The target is the MarR family protease production transcriptional regulator HPr from Bacillaceae.

Target sequence: MEAMEFHKYLNMFRGAYKVLEEDWQRSAREIGLTLAEQHTLWIIQIEGKATMSRVAEVGLWDLSTVMQMMKRLKEKGLVQTSKNEEDLRVSYVVLTTLGEEKVEASKGFTHRLENFLDNCEANEEDLTYIYEFLRRINQTYHGDGFINWVESGAENGSSE

Starting minibinder sequence: DDDDEEEAREALQFASFFFLQYRQAKKDGASPKKLFKYLFYILLSLLYAALASIASRRSREAFS

Co-folded model of the target and the binder:
């Protein structure tokens, strides 16, 4: 399969991925945020409170990027820092009431891809085929430890 | 080429974001349909990230 066939697959996946990206970009704009800012608020809500380092880890951002985002979110009144608690020099970020309202508002948007999935015949069997293919790749190159982490981590077995 | 690498990185960020949402939804006892949607978003993002990485690599190989 040469460049022509690879190009067809690349663009089919890019097209589907772009639907997902555009849906989430649209919801972010509707609540007045960038996509990264929206992601950051969701991360904080799910974690309850988070350090800058934790947000960077989950979001796969450089720490400096996270610090700049948090400055903007604080200026918008969506987050607040809590520093010098019992944990000495650790600063935590939590949502304000307005930040919580923004996250909840973002959950109210119905996305095109979500509608497609709700109305199509796609089901767990379709995902299982793709999952098993990816599982073989990951098992080959990352081993059973990674596989066990993924499959056990989906259980909620990792508390704090 | 460097656009492909950036898109791969951004797609990985989406995958990580949806994985966090999936874990929380599972803890909350979300319906199988909701969990299915998160799993689909994760797989789509990872597959695109992998393909974009391959495209970047093929561009470098064609150059050499």
């Amino acid at each position: 399969m040469e460049a022509m066939e690879f190009h067809k697959y690349l663009n089919m996946f890019r097209g589907a991925y772009k639907v997902l990206e555009e849906d989430w970009q649209r919801s972010a704009r509707e609540i007045g945020l960038t996509l990264a800012e929206q992601h950051t608020l969701w991360i904080i809500q799910i974690e309850g409170k988070a350090t800058m380092s934790r947000v960077a880890e989950v979001g796969l951002w450089d720490l400096s990027t996270v610090m700049q985002m948090m400055k903007r979110l604080k200026e918008k009144g969506l987050v607040q820092t809590s520093k010098n608690e019992e944990d000495l020099r650790v600063s935590y970020v939590v949502l304000t009431t307005l930040g919580e309202e923004k996250v909840e508002a973002s959950k109210g948007f119905t996305h095109r891809l979500e509608n497609f999935l709700d109305n199509c015949e796609a089901n767990e069997e379709d995902l299982t085929y793709i999952y098993e293919f990816l599982r073989r790749i990951n098992q080959t190159y990352h081993g059973d430890g990674f596989i066990n982490w993924v499959e056990s981590g989906a259980e909620n077995g990792s508390s704090e | 080429d460097d656009d492909d690498e950036e898109e791969a990185r951004e797609a990985l960020q989406f995958a990580s974001f949806f994985f966090l949402q999936y874990r929380q939804a599972k803890k909350d006892g979300a319906s199988p349909k909701k969990l299915f949607k998160y799993l689909f978003y994760i797989l789509l993002s990872l597959l695109y990230a992998a393909l974009a990485s391959i495209a970047s690599r093929r561009s470098r190989e064609a150059f050499s």

Every binding outcome here is computed from a predicted structure, and neither is measured.

## Mutant 1: Q21L

The Q21L mutant is predicted to bind the target more strongly than the starting design. In binder helix 1, Q21 rests against target W42. Leucine keeps that contact and also reaches target I46, so a nonpolar side chain probably suits this hydrophobic surface better than an amide does. The mutant becomes the current lead.

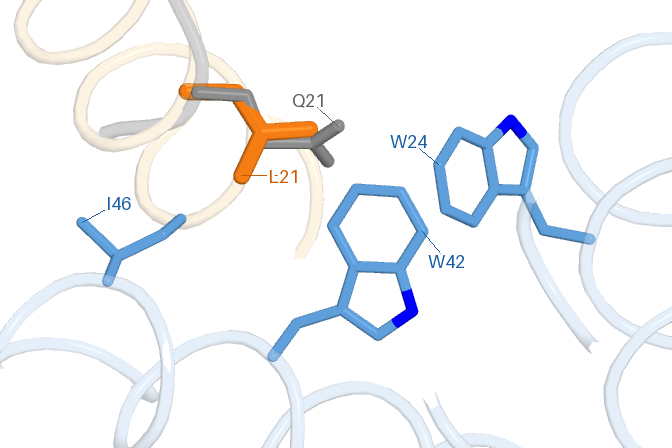
Q21L beside target W24, W42 and I46, with the old side chain in gray, the new one in orange and target residues in blue. Dashes in these pictures mark polar contacts in a single prediction; only those that persist from model to model count as bonds in the text.

## Mutant 2: F14Y

By the model's reckoning, F14Y makes a weaker binder than the current lead. Either ring at this helix 1 position contacts target Y17, E21, W24, L35 and H39, so the contacts do not explain the loss. The added hydroxyl may be costly to bury without a hydrogen-bond partner. The binder keeps F14.

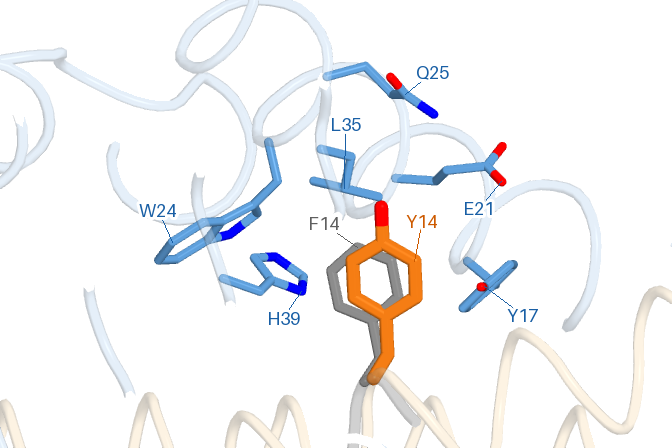
F14Y among target Y17, E21, W24, L35 and H39.

## Mutant 3: A11Q and L20V

For A11Q with L20V, both in helix 1, the model reports impaired binding. Position 11 stays against target Y17. Binder L20 contacts target I43, I46 and V58, whereas the shorter valine meets W42 and I43, and binder L21 also loses target I46. Reduced hydrophobic coverage is a plausible cause, though neither edit is tested alone. Both are dropped.

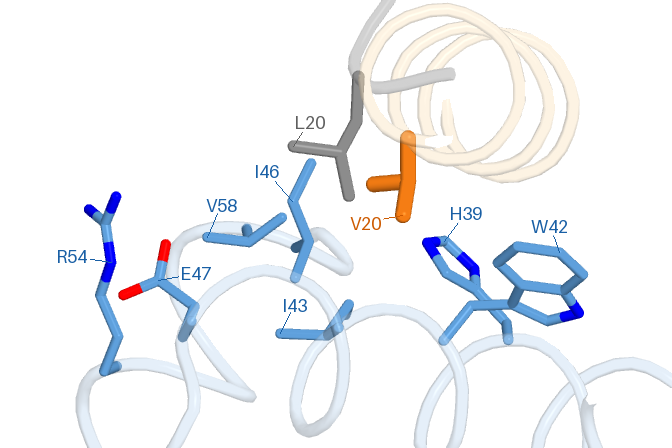
L20V near target W42, I43, I46 and V58.

## Mutant 4: A11K and F18P

With A11K and F18P, the binder's predicted hold on the target is far weaker. In the current lead, A11 touches target Y17, and F18 lies against target L20 and W24. The mutant cannot be placed reliably, so its contacts are unknown. Proline lacks a backbone amide hydrogen and may disrupt helix 1, although the bulkier lysine could also contribute. Neither edit is kept.

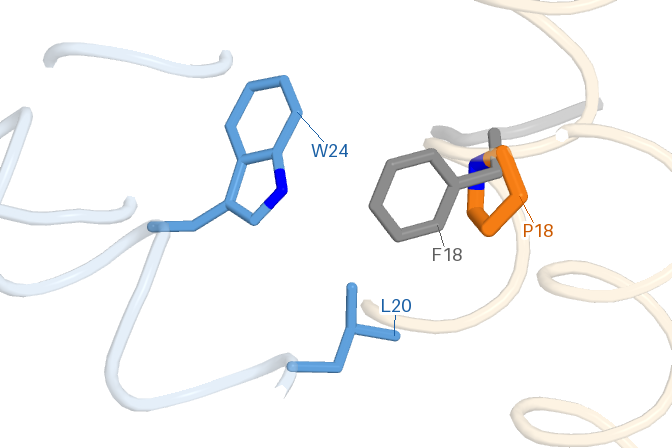
F18P laid onto the earlier design's pose, beside target L20 and W24.

## Mutant 5: D4F and A55Q

The computed affinity of the D4F and A55Q mutant rises far above that of the current lead. Near the start of helix 1, D4 has no stable partner, but phenylalanine lies against target L10 and R14. In helix 2, glutamine at 55 keeps alanine's contact with target F6 and adds L10. Binder D2 also gains a salt bridge to target R14, and binder L44 meets target F13.

Both larger side chains appear to cover more of the target's N-terminal helix, and their contributions cannot be separated. This mutant becomes the current lead.

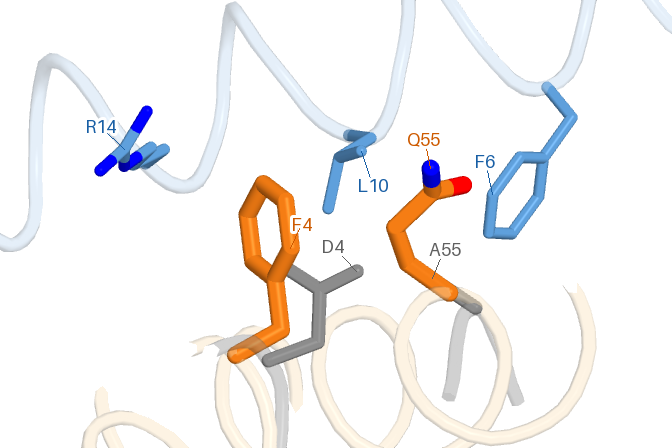
D4F and A55Q with target F6, L10 and R14.

## Mutant 6: L47V and L51I

Together, L47V and L51I are expected to weaken binding. In helix 2, position 47 still touches target F13, but position 51 gives up target F6 and F13 and retains only L10. Binder D2 and F4 lose their target contacts too. The β-branched replacements are still hydrophobic, which suggests that leucine's shape or its greater helix preference matters here. Both leucines stay.

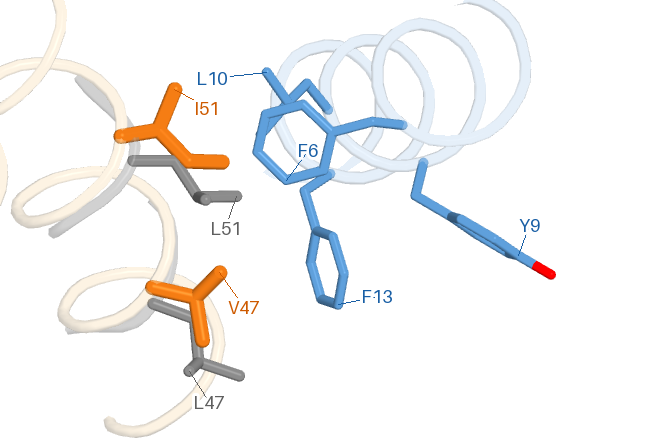
L47V and L51I facing target F6, Y9, L10 and F13.

## Mutant 7: Q24M and Y48M

The mutant carrying Q24M and Y48M is predicted to bind far less strongly than the current lead. Position 24 in helix 1 touches target I46 either way. In helix 2, Y48 lies against target F13, R14 and Y17 and hydrogen-bonds to R14; methionine loses both F13 and that bond. Binder D2 and F4 again disengage. Loss of the aromatic ring is the likelier cause, but it is not isolated, and both edits are discarded.

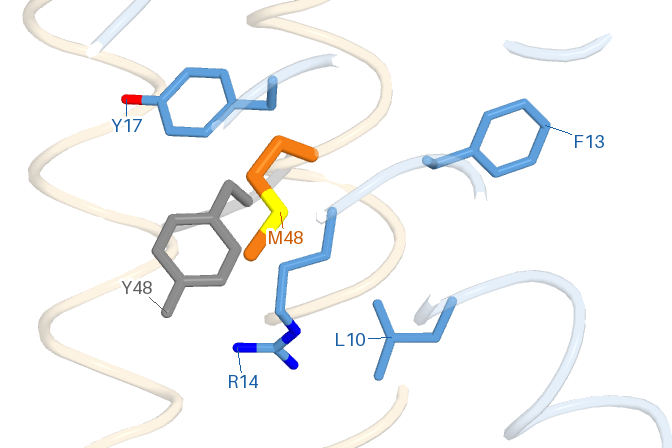
Y48M among target L10, F13, R14 and Y17.

## Mutant 8: L12A

The model rates the L12A mutant about as good a binder as the current lead. Leucine and alanine at this helix 1 position both only graze target L60, so trimming the side chain probably removes little from the interface. A new contact between binder Y48 and target L10 brings no clear benefit, and L12 is retained.

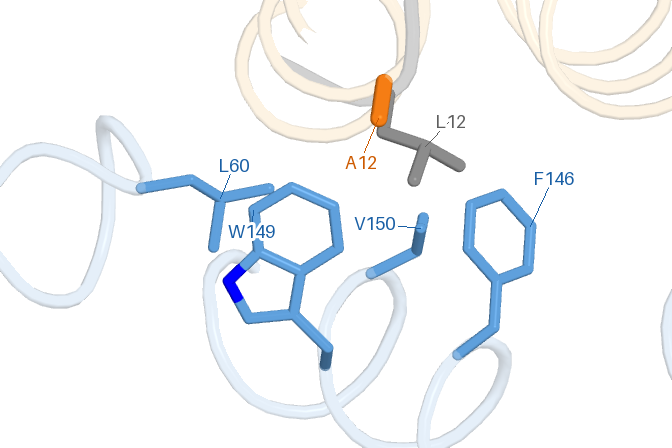
L12A near target L60, F146, W149 and V150, with the old binder laid onto the new pose.

## Mutant 9: E7D and Y48D

The prediction for E7D with Y48D is severely impaired binding. In helix 1, E7 forms salt bridges with target R14 and K18, while the shorter aspartate scarcely reaches R14. Aspartate at 48 makes its own salt bridge to target R14 and keeps Y17 but loses F13. The contacts of binder D2 and F4 also disappear. The new charge pair apparently cannot offset the lost packing and bridges, and neither edit is carried forward.

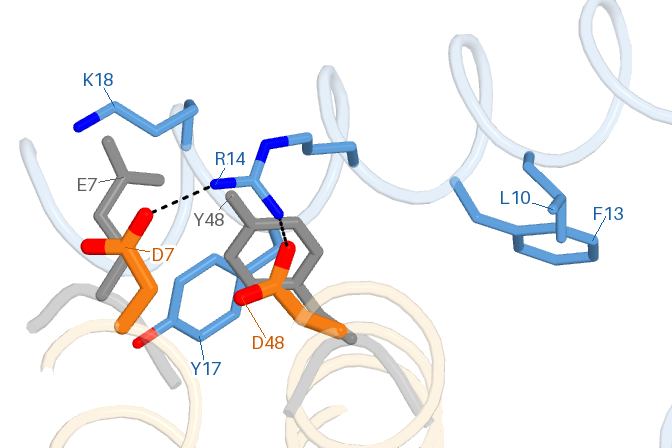
E7D and Y48D with target F13, R14, Y17 and K18.

## Mutant 10: I54M

In the I54M mutant, the binder's modelled hold on the target is essentially unchanged. Both side chains, late in helix 2, rest on target F6, which seems to accept either hydrophobic shape. Binder K33 stops packing against target D118 at no evident cost. The current lead keeps I54.

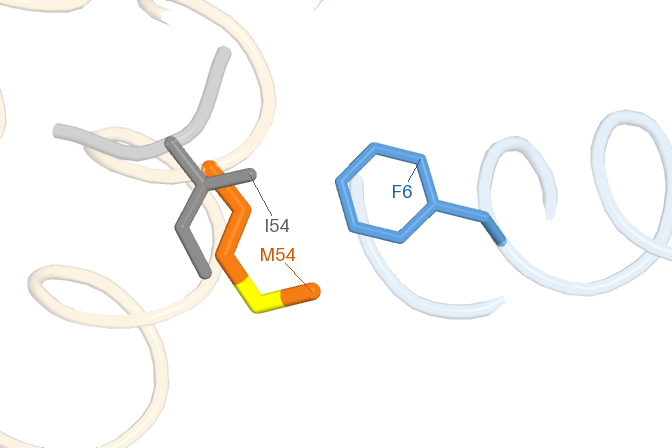
I54M next to target F6.

## Mutant 11: Y48F

The predicted affinity of the Y48F mutant stays about level with the current lead. Phenylalanine gives up the hydrogen bond to target R14, yet still lies against F13, R14 and Y17 and adds L10. Binder S45 also meets target Y17. Set beside the mutants containing methionine or aspartate here, this suggests that the ring matters more than the hydroxyl. The edit is not adopted.

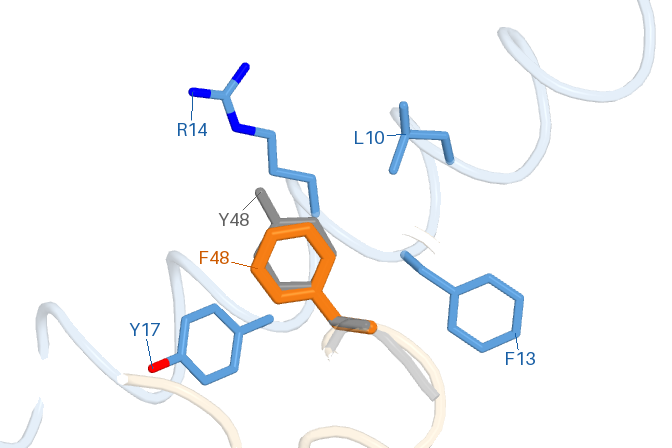
Y48F among target L10, F13, R14 and Y17.

## Mutant 12: L12K

L12K is expected to leave binding much as it is. Like leucine and alanine, lysine makes only glancing contact with target L60, and its charge can probably remain in solvent at the rim of the interface. The current lead is unchanged.

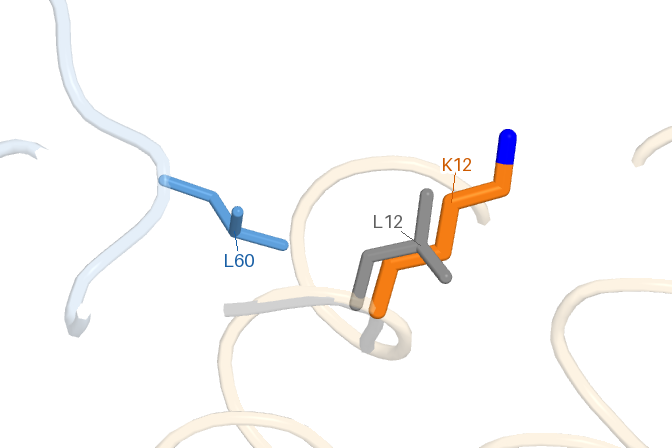
L12K next to target L60.

## Mutant 13: D3E and F18M

The D3E and F18M mutant is computed to bind more strongly than the current lead. In helix 1, D3 has no lasting contact, whereas the longer glutamate forms a salt bridge with target R14 as binder D2 loses its own. Methionine at 18 keeps target W24 but releases L20. Nearby, binder F14 picks up target L20 while leaving E21 and H39, and binder F17 gains target L35 and Q38.

The flexible methionine may let the neighboring rings settle better, or the new bridge may be better placed. Both edits enter the current lead.

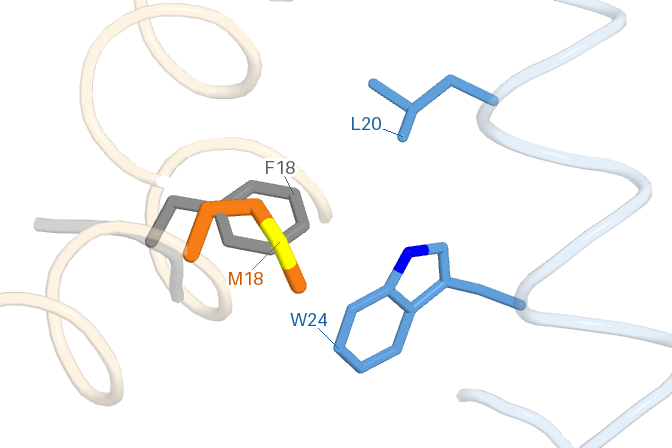
F18M beside target L20 and W24.

## Mutant 14: E10M

According to the model, the E10M mutant binds about as well as the current lead. In helix 1, E10 sits near the like-charged target E21. Methionine removes that pairing but only brushes target Y17 and E21, and binder L44 loses target L20. Any repulsion may be mild, or its relief offset by the lost contact. The binder retains E10.

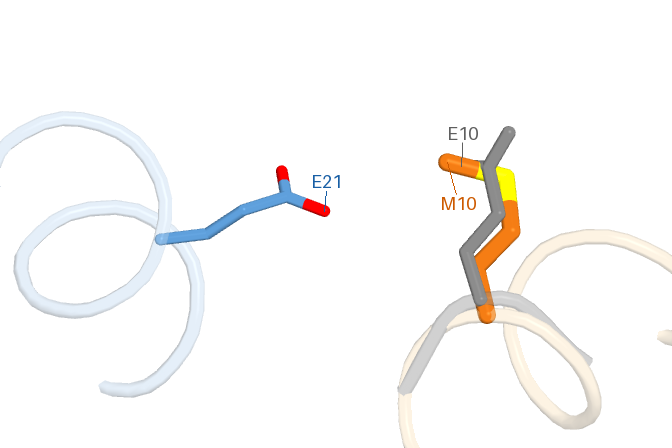
E10M near target E21.

## Mutant 15: E7M and F14Y

For E7M with F14Y, the model indicates greatly impaired binding. Uncharged methionine cannot form the salt bridges to target R14 and K18. Tyrosine at 14 trades target L20 and W24 for the more polar E21 and H39. Binder F17 also loses target L35 and Q38, and binder F4 loses target R14. F14Y alone is unfavorable in an earlier background, and the missing bridges plausibly add to its cost. Both edits are dropped.

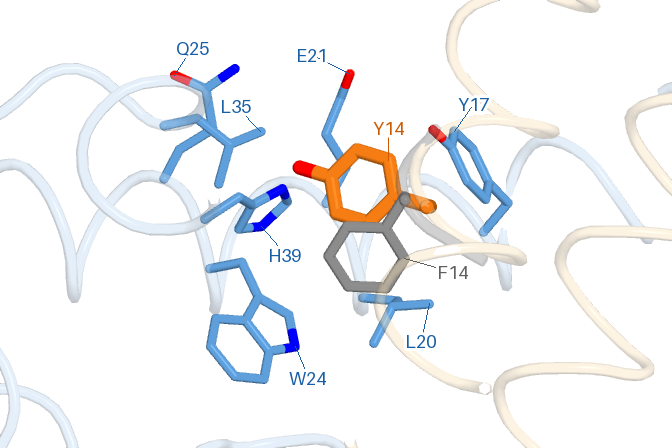
F14Y among target Y17, L20, E21, W24, L35 and H39.

## Mutant 16: E7V and F14L

With E7V and F14L, the binder's computed hold on the target is weaker. Valine at 7 loses both salt bridges and finds no stable partner. Leucine at 14 keeps target Y17 and L20 and adds E21, but no longer reaches W24 or L35. Target R14 also loses its bridge to binder E3, its contact with F4 and its hydrogen bond to Y48. The missing charge, the missing ring or both could be responsible, and neither edit is kept.

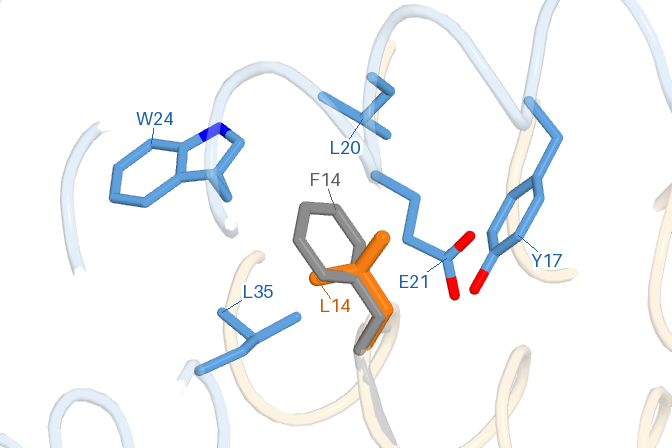
F14L among target Y17, L20, E21, W24 and L35.

## Mutant 17: F4Y and K37R

The modelled affinity of the F4Y and K37R mutant remains roughly level with the current lead. Tyrosine at 4 covers target L10 and R14 as phenylalanine does. In helix 2, arginine at 37 preserves the salt bridges to target E114 and D118, though it leaves L117. Conserving the ring and the positive charge probably explains the tolerance. The edits are not adopted.

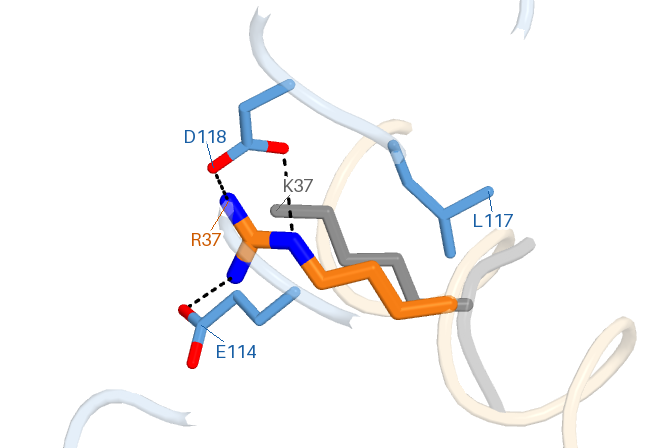
K37R with target E114, L117 and D118.

## Overall result

The best design is mutant 13, which carries D3E, D4F, F18M, Q21L and A55Q. It is predicted to bind far more strongly than the starting design, and its interface is modelled with confidence.

Final sequence: DDEFEEEAREALQFASFMFLLYRQAKKDGASPKKLFKYLFYILLSLLYAALASIQSRRSREAFS

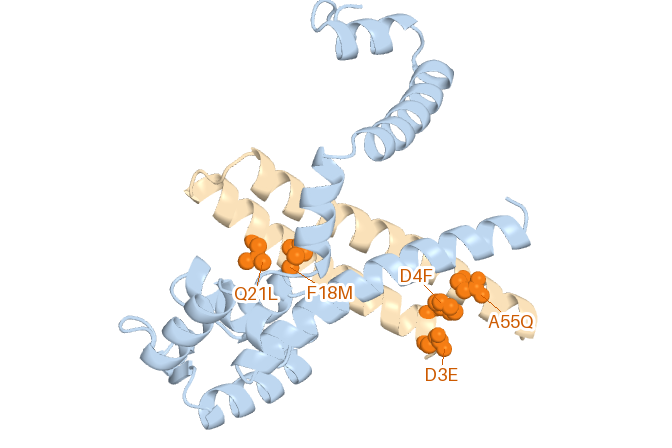
The final complex, with the target in pale blue, the binder in pale orange and side chains that differ from the start as orange spheres.

## What the target wants from a binder

The predictions favor broad coverage of target F6, L10, F13 and Y17. Binder L44, L47 and L51 supply this along with an aromatic ring at 48, either tyrosine or phenylalanine. A ring at 4 and glutamine at 55, introduced together, extend the coverage and give the largest predicted gain.

Target L20, W24, L35, W42, I43 and I46 form a second hydrophobic region. Here the favored binder has phenylalanine at 14 and leucine at 21, each supported by a single edit. Support for binder M18 and L20 comes from paired edits, while F17 makes broad contact but is never varied.

Around these regions, the predictions favor complementary charges: binder E3 and E7 toward target R14, with E7 also reaching K18, and lysine or arginine at 37 toward target E114 and D118. Binder positions 10, 12 and 54 tolerate the replacements tried without clear gain.

The models argue against tyrosine at 14. On the evidence of paired edits, they also disfavor proline within helix 1, removing the ring at 14 or 48, shortening or neutralizing E7, and placing β-branched residues at 20, 47 and 51.